The starting design was a 77-residue minibinder against a response regulator receiver domain-containing protein from Alphaproteobacteria. It had no well-defined position on the target. The structures described here, and every effect on binding, came from computational prediction rather than measurement.

Target: MIDSVNRRTLRVLVVEDEYLIALEMEALLEELGCEVIGPAPSVKKALALLDLERPGFAILDVNLGNERSTPVAQALVEMNVPYVVATGYEAKHLPETVLRDAPRLRKPLTIHQLRRVLADPERG

Starting design: NFNREEFRQFLRRIRRFLREIAGNPRARSREFKRLKSIAYELARSALRSLRRGDERGFRFYFARAEAVFELLRALAA

This is the structural model for those sequences.
Amino acid sequence: MIDSVNRRTLRVLVVEDEYLIALEMEALLEELGCEVIGPAPSVKKALALLDLERPGFAILDVNLGNERSTPVAQALVEMNVPYVVATGYEAKHLPETVLRDAPRLRKPLTIHQLRRVLADPERG
Amino acid sequence: NFNREEFRQFLRRIRRFLREIAGNPRARSREFKRLKSIAYELARSALRSLRRGDERGFRFYFARAEAVFELLRALAA
């Protein structure tokens, strides 16, 4: 049908616990033509959103306050949803395979980083 | 669009401010945390107004977000 080929609106799950950082990510993604799912500030909220809908892509902060985003990454793998992890300088040692083996973006995120990651949506 | 650029500049100023006060004990008070949450909600409402092309809504929420962040600066001074 005609709508399946011409529609490229990407729905992106954002998992980030710092409110102002999450707001900046939302503004950047919307400027790039994406719809944002969330932002989700916790593992629990992110998983609840995944129960409601399947995103086309996800951006996960590695640390969400006192917890890591590992369960969200595991769910995304099971759902066959492509994702990247956003890290600070201290996150070079990631023992969890689903976080370590994912493509990484260093915080603070820029529109150029996001544009490059989103320009290859077929990776997922 | 100058509204979108103005909003991004505001977010950068706030991020810089919050980084500068990260060790400031005045930033740990319940009052400061409450105002920070209010400022976030106002800024998010401003962003929603930008998204839907609602100029009046953007100006309403953005002005209030700016005012609350000025209160945060005063509390940290």

Each variant made a single swap in the template, meaning the best design up to that point, and was compared with it.

## Variant 1: position 19

Swapping arginine 19 to glutamine, in the binder's first helix, was predicted to stabilize the complex. Gln19 made no steady target contact, and the starting design offered no reliable pose for comparison, so the contacts did not explain the gain. This variant became the template.

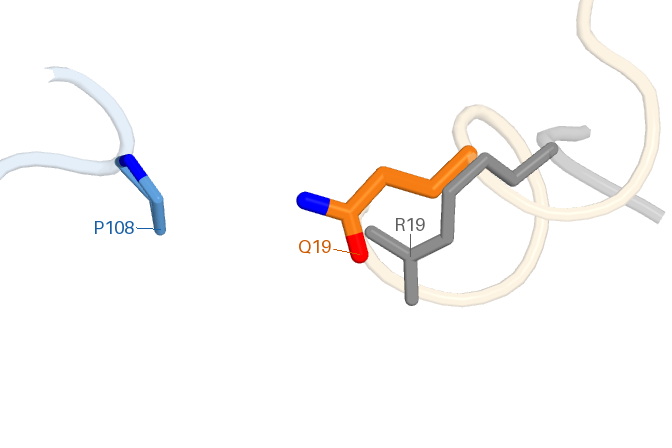
Arginine 19 to glutamine near target Pro108, with the old side chain gray, the new one orange and target residues blue. Each close-up shows one of several predicted models, with close polar atoms joined by dashes; only those that persist from model to model count as bonds in the text.

## Variant 2: position 43

In the second helix, alanine 43 to isoleucine was predicted to destabilize the complex severely. Ala43 had only grazed the target's Leu23, and with isoleucine the binder had no dependable placement. There may have been too little room for a branched side chain.

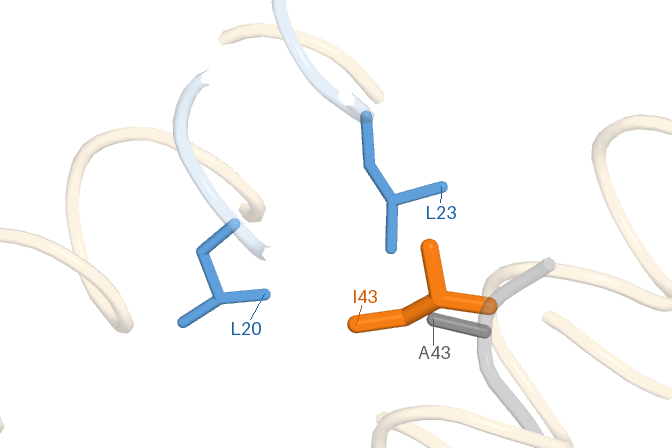
Alanine 43 to isoleucine, with target Leu20 and Leu23.

## Variant 3: position 43

Alanine 43 to methionine was also predicted to be destabilizing, though less so. The light touch on target Leu23 again gave way to an uncertain pose. Methionine is more flexible than isoleucine, but both results suggested that this spot suited a small residue, and Ala43 stayed.

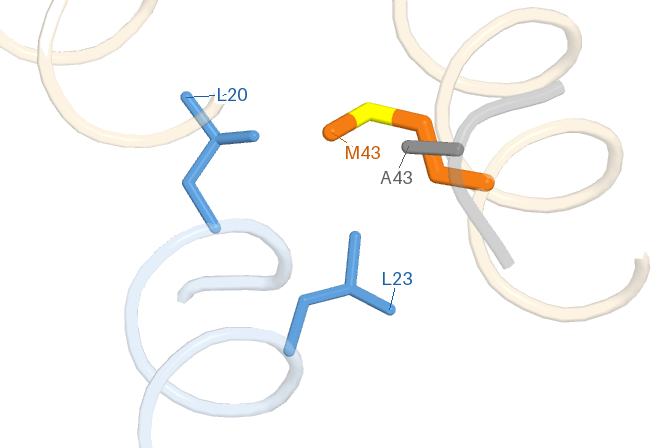
Alanine 43 to methionine, with target Leu20 and Leu23.

## Variant 4: position 47

The prediction for leucine 47 to histidine, in the second helix, was a more stable complex. Leu47 had rested against the target's Glu26 and Ala27. His47 kept those contacts, reached Leu23 and hydrogen-bonded to Glu30, although binder Arg44 lost its packing on Leu23. A ring that can both pack and donate a hydrogen bond plausibly suited this partly acidic patch. His47 joined Gln19 in the template.

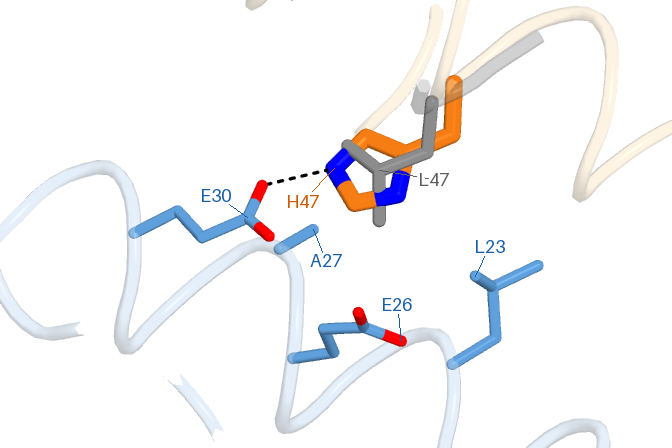
Leucine 47 to histidine, with target Leu23, Glu26, Ala27 and Glu30.

## Variant 5: position 7

Changing phenylalanine 7 to leucine in the first helix brought a large predicted destabilization. Phe7 had merely brushed target Leu23, yet the variant had no reliable pose. So faint a contact hardly explained the loss; the ring may have supported the binder's own fold.

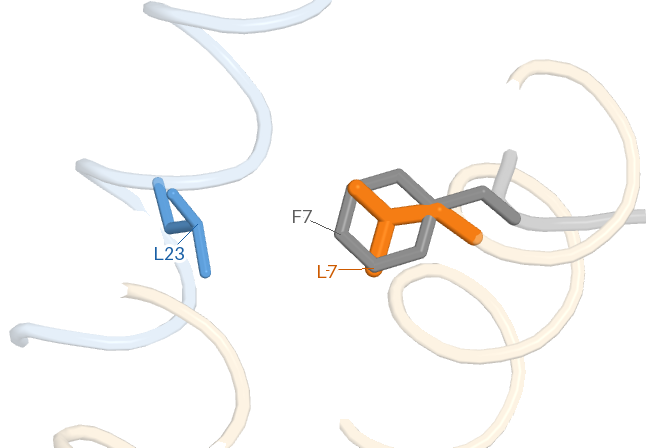
Phenylalanine 7 to leucine, with target Leu23.

## Variant 6: position 40

Tyrosine 40 to leucine was predicted to destabilize the complex greatly. From the second helix, Tyr40 had lain against the target's Tyr19, Leu20 and Leu23, whereas the leucine variant could not be placed with confidence. Hydrophobicity alone was apparently no substitute for a flat ring.

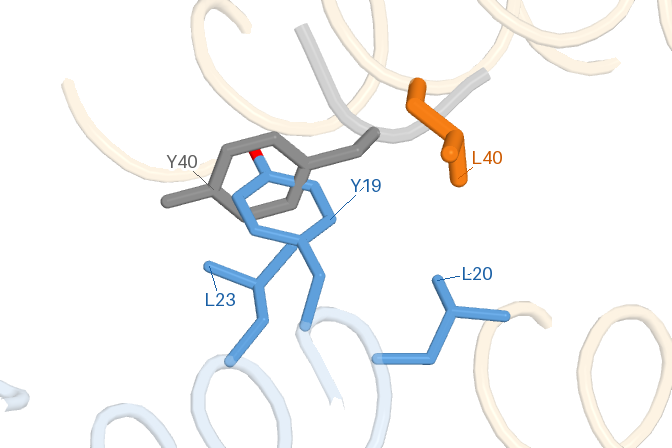
Tyrosine 40 to leucine, with target Tyr19, Leu20 and Leu23.

## Variant 7: position 18

With leucine 18 to phenylalanine, the complex was predicted to be far less stable. Leu18, in the first helix, had packed against the target's Glu18 and Leu20. The swap left the pose undefined, perhaps because a broad, rigid ring did not fit the same space.

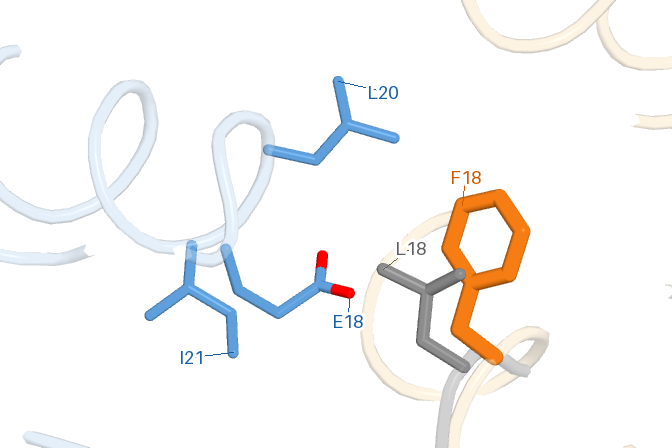
Leucine 18 to phenylalanine, with target Glu18, Leu20 and Ile21.

## Variant 8: position 11

Leucine 11 to tyrosine was predicted to be strongly destabilizing. Leu11 had sat on the first helix against target Leu23 and Glu24, and no trustworthy pose emerged with tyrosine. The larger ring and its hydroxyl probably crowded the target's helix.

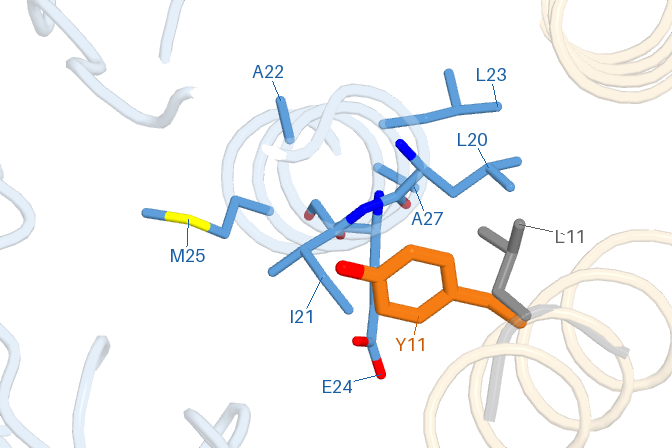
Leucine 11 to tyrosine, laid onto the earlier design's pose, with target residues including Leu20, Leu23, Glu24 and Ala27.

## Variant 9: position 18

Replacing the same leucine as in variant 7, leucine 18 to arginine was predicted to destabilize the complex sharply. Arginine could in principle pair with the target's Glu18, but the packing there and on Leu20 gave way to an uncertain placement. Alongside the phenylalanine result, this pointed to a need for a compact hydrophobic residue.

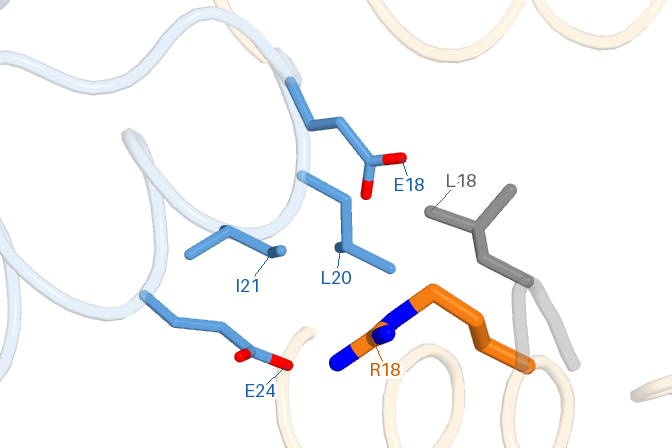
Leucine 18 to arginine, with target Glu18, Leu20, Ile21 and Glu24.

## Variant 10: position 44

A large predicted loss of stability followed arginine 44 to phenylalanine, in the second helix. Arg44 had only skimmed target Leu23, and the variant lacked a settled pose. That contact explained little, though losing a positive charge near an acidic surface may have mattered.

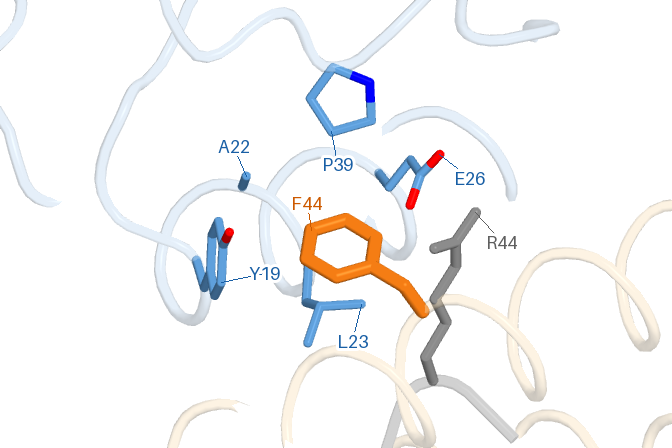
Arginine 44 to phenylalanine, with target residues including Tyr19, Leu23 and Glu26.

## Variant 11: position 36

Lysine 36 to isoleucine was predicted to leave the complex much less stable. Lys36, in the second helix, had formed a salt bridge with the target's Glu18 while packing on Tyr19 and Leu20. Isoleucine has neither the charge nor the reach, which likely explained why the binder lost its defined position.

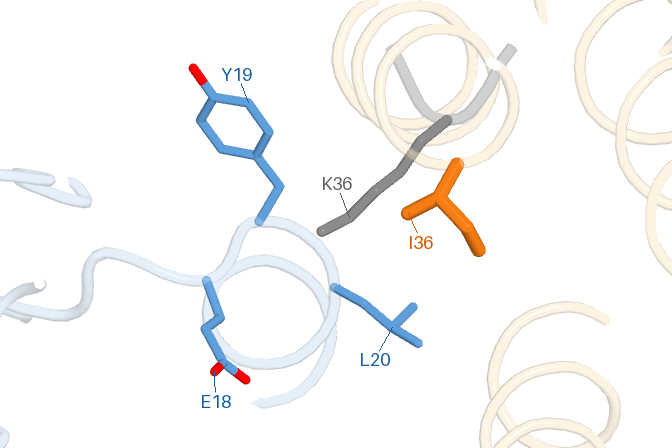
Lysine 36 to isoleucine, with target Glu18, Tyr19 and Leu20.

## Variant 12: position 40

Tyrosine 40 to histidine left predicted stability essentially unchanged. His40 still packed on the target's Tyr19 and Leu20 but no longer on Leu23, and binder Arg51 lost its packing on Glu30. Since leucine had fared so much worse, an aromatic ring seemed to be what counted. The template kept Tyr40.

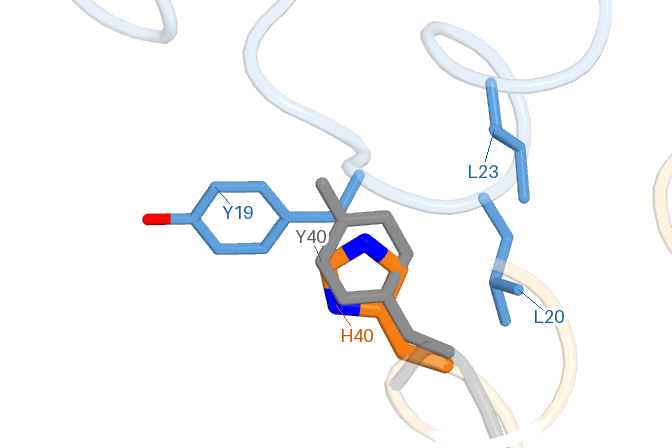
Tyrosine 40 to histidine, with target Tyr19, Leu20 and Leu23.

## Variant 13: position 11

Leucine 11 to phenylalanine was predicted to destabilize the complex. Phe11 held the same contacts with target Leu23 and Glu24, but the surroundings shifted. Binder Arg4 gained a salt bridge to Glu31 and Arg44 packed on Leu23, while Arg15 lost its packing on Glu24, and Leu18 and Tyr40 lost theirs on Leu20. The extra bulk may have tilted the binder away from that hydrophobic patch.

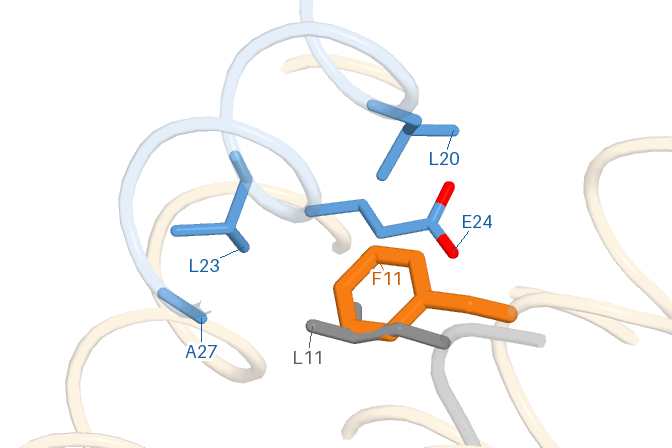
Leucine 11 to phenylalanine, with target Leu20, Leu23, Glu24 and Ala27.

## Variant 14: position 15

Arginine 15 to histidine, in the first helix, was predicted to stabilize the complex greatly. Arg15 had packed on the target's Ile21, Glu24 and Pro108, with a salt bridge to Glu24. His15 retained that packing, added Lys107 and traded the salt bridge for a hydrogen bond to Glu24.

Elsewhere, binder Gln19 gained a hydrogen bond to the Lys107 backbone and Arg8 packed on Glu31, while Arg51 lost its packing on Glu30. The shorter side chain may have let the helix settle closer to the target's loop. His15 was carried into the template.

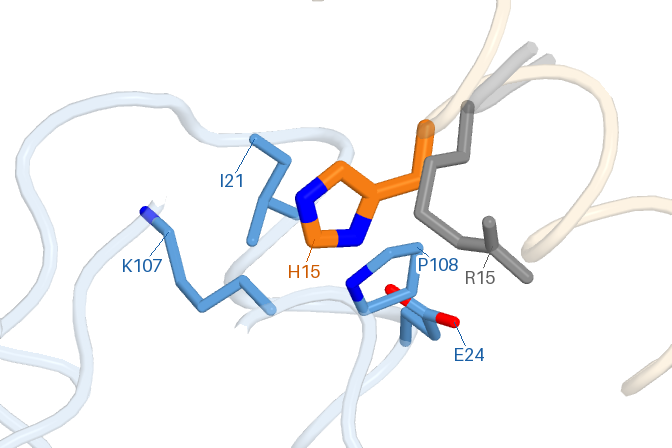
Arginine 15 to histidine, with target Ile21, Glu24, Lys107 and Pro108.

## Variant 15: position 7

For phenylalanine 7 to tryptophan, the prediction was a major destabilization. Phe7 had lightly touched target Leu23 and Ala27; Trp7 grazed only Ala27, and binder Arg8 lost its packing on Leu28. With both a smaller and a larger replacement faring badly, phenylalanine's size probably helped position the first helix.

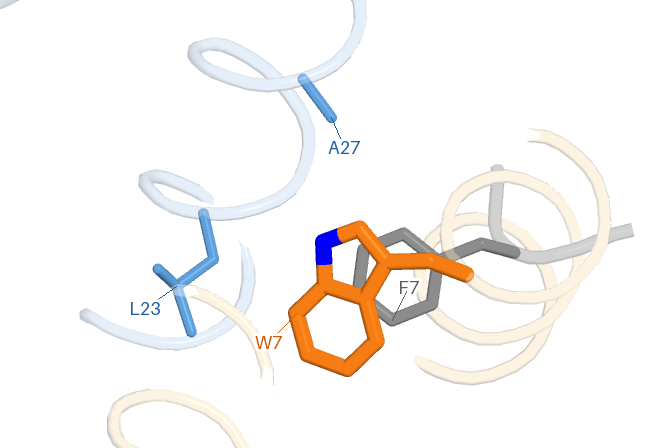
Phenylalanine 7 to tryptophan, with target Leu23 and Ala27.

## Variant 16: position 51

Arginine 51 to methionine was predicted to cost the complex much of its stability. From the second helix, Arg51 had formed salt bridges with the target's Glu26 and Glu30. Met51 scarcely reached Glu30, and binder Arg8 stopped packing on Glu31. Length without positive charge apparently did little for this acidic patch.

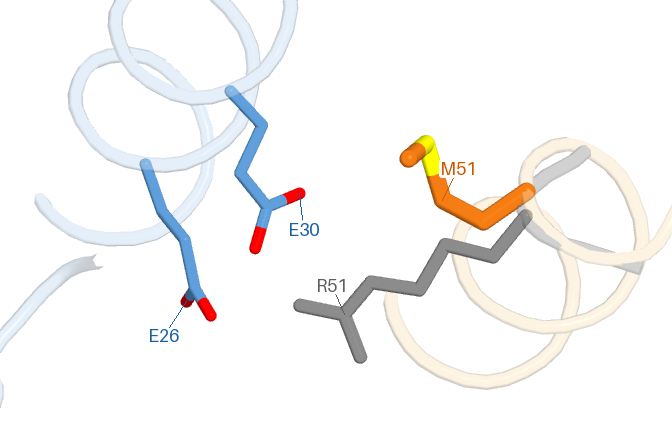
Arginine 51 to methionine, with target Glu26 and Glu30.

## Variant 17: position 11

Leucine 11 to isoleucine was predicted to destabilize the complex heavily. In place of the packing on target Leu23 and Glu24, there was no credible pose. The two residues are the same size, so shape seemed to matter as well as bulk: isoleucine branches next to the backbone and is less at home in a helix.

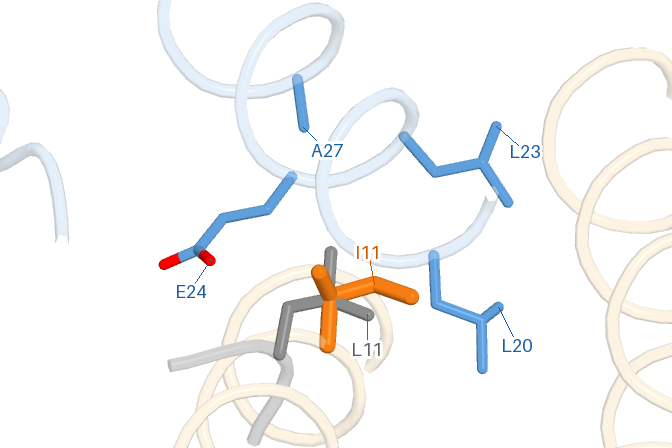
Leucine 11 to isoleucine, with target Leu20, Leu23, Glu24 and Ala27.

## Variant 18: position 19

Glutamine 19 to tyrosine gave a far less stable predicted complex. Gln19 had hydrogen-bonded to the backbone of target Lys107, whereas Tyr19 only brushed Gly88, and binder Tyr40 lost its packing on Leu23. As glutamine had also outdone arginine, a modest, neutral polar side chain seemed to fit best beside these loops.

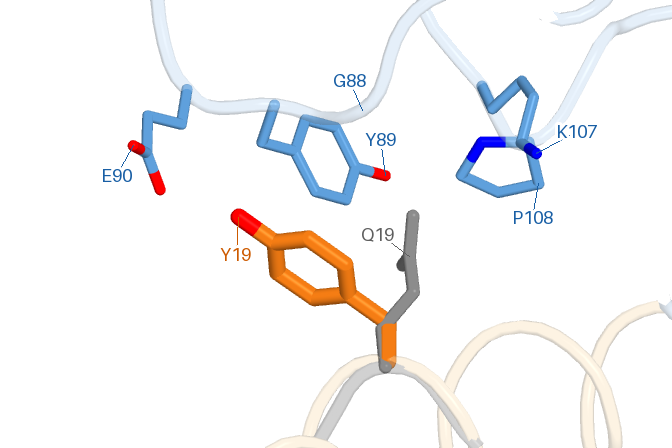
Glutamine 19 to tyrosine, with target residues including Gly88, Lys107 and Pro108.

## What the predictions favored

The best design was variant 14, which combined arginine 19 to glutamine, leucine 47 to histidine and arginine 15 to histidine. It had a confidently modelled interface and was predicted to form a far more stable complex than the starting design.

Final design: NFNREEFRQFLRRIHRFLQEIAGNPRARSREFKRLKSIAYELARSAHRSLRRGDERGFRFYFARAEAVFELLRALAA

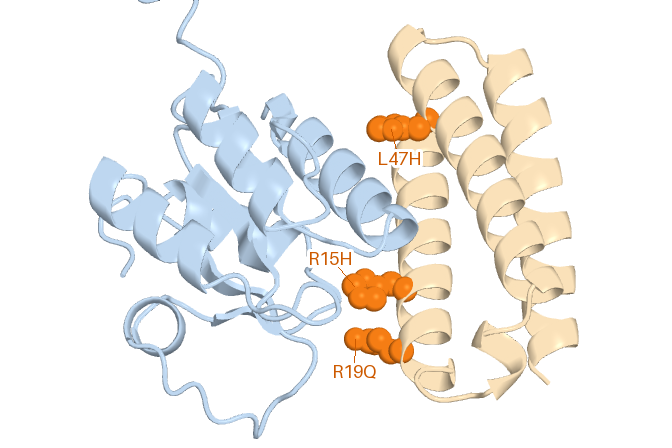
The whole final complex, with the target pale blue, the binder pale orange and the side chains that differ from the start as orange spheres.

On the target's hydrophobic patch around Tyr19, Leu20 and Leu23, the predictions favored closely fitted binder side chains: leucine at 11 and 18, and an aromatic ring at 40, either tyrosine or histidine. At the patch's margin, they preferred a small alanine at 43 and phenylalanine at 7. Binder Ile14 also packed on Leu20 but was never varied.

For the surrounding acidic residues, they favored positive charges and hydrogen-bond donors on the binder: Lys36 for the target's Glu18, Arg51 for Glu26 and Glu30, His47 for Glu30 and His15 for Glu24. Along the target's loop from Lys107 to Leu109, His15 supplied packing and Gln19 a hydrogen bond to the backbone. The untested binder residues Arg8, Arg12 and Arg16 completed the interface, with Arg8 salt-bridged to Glu31, Arg12 hydrogen-bonded to the Leu109 backbone, and both Arg12 and Arg16 against Pro108.

The predictions argued against added bulk at binder positions 7, 11, 18, 19 and 43, against leucine at 7 or 40 and isoleucine at 11, and against trading the positive charges at 36, 44 and 51 for hydrophobic side chains.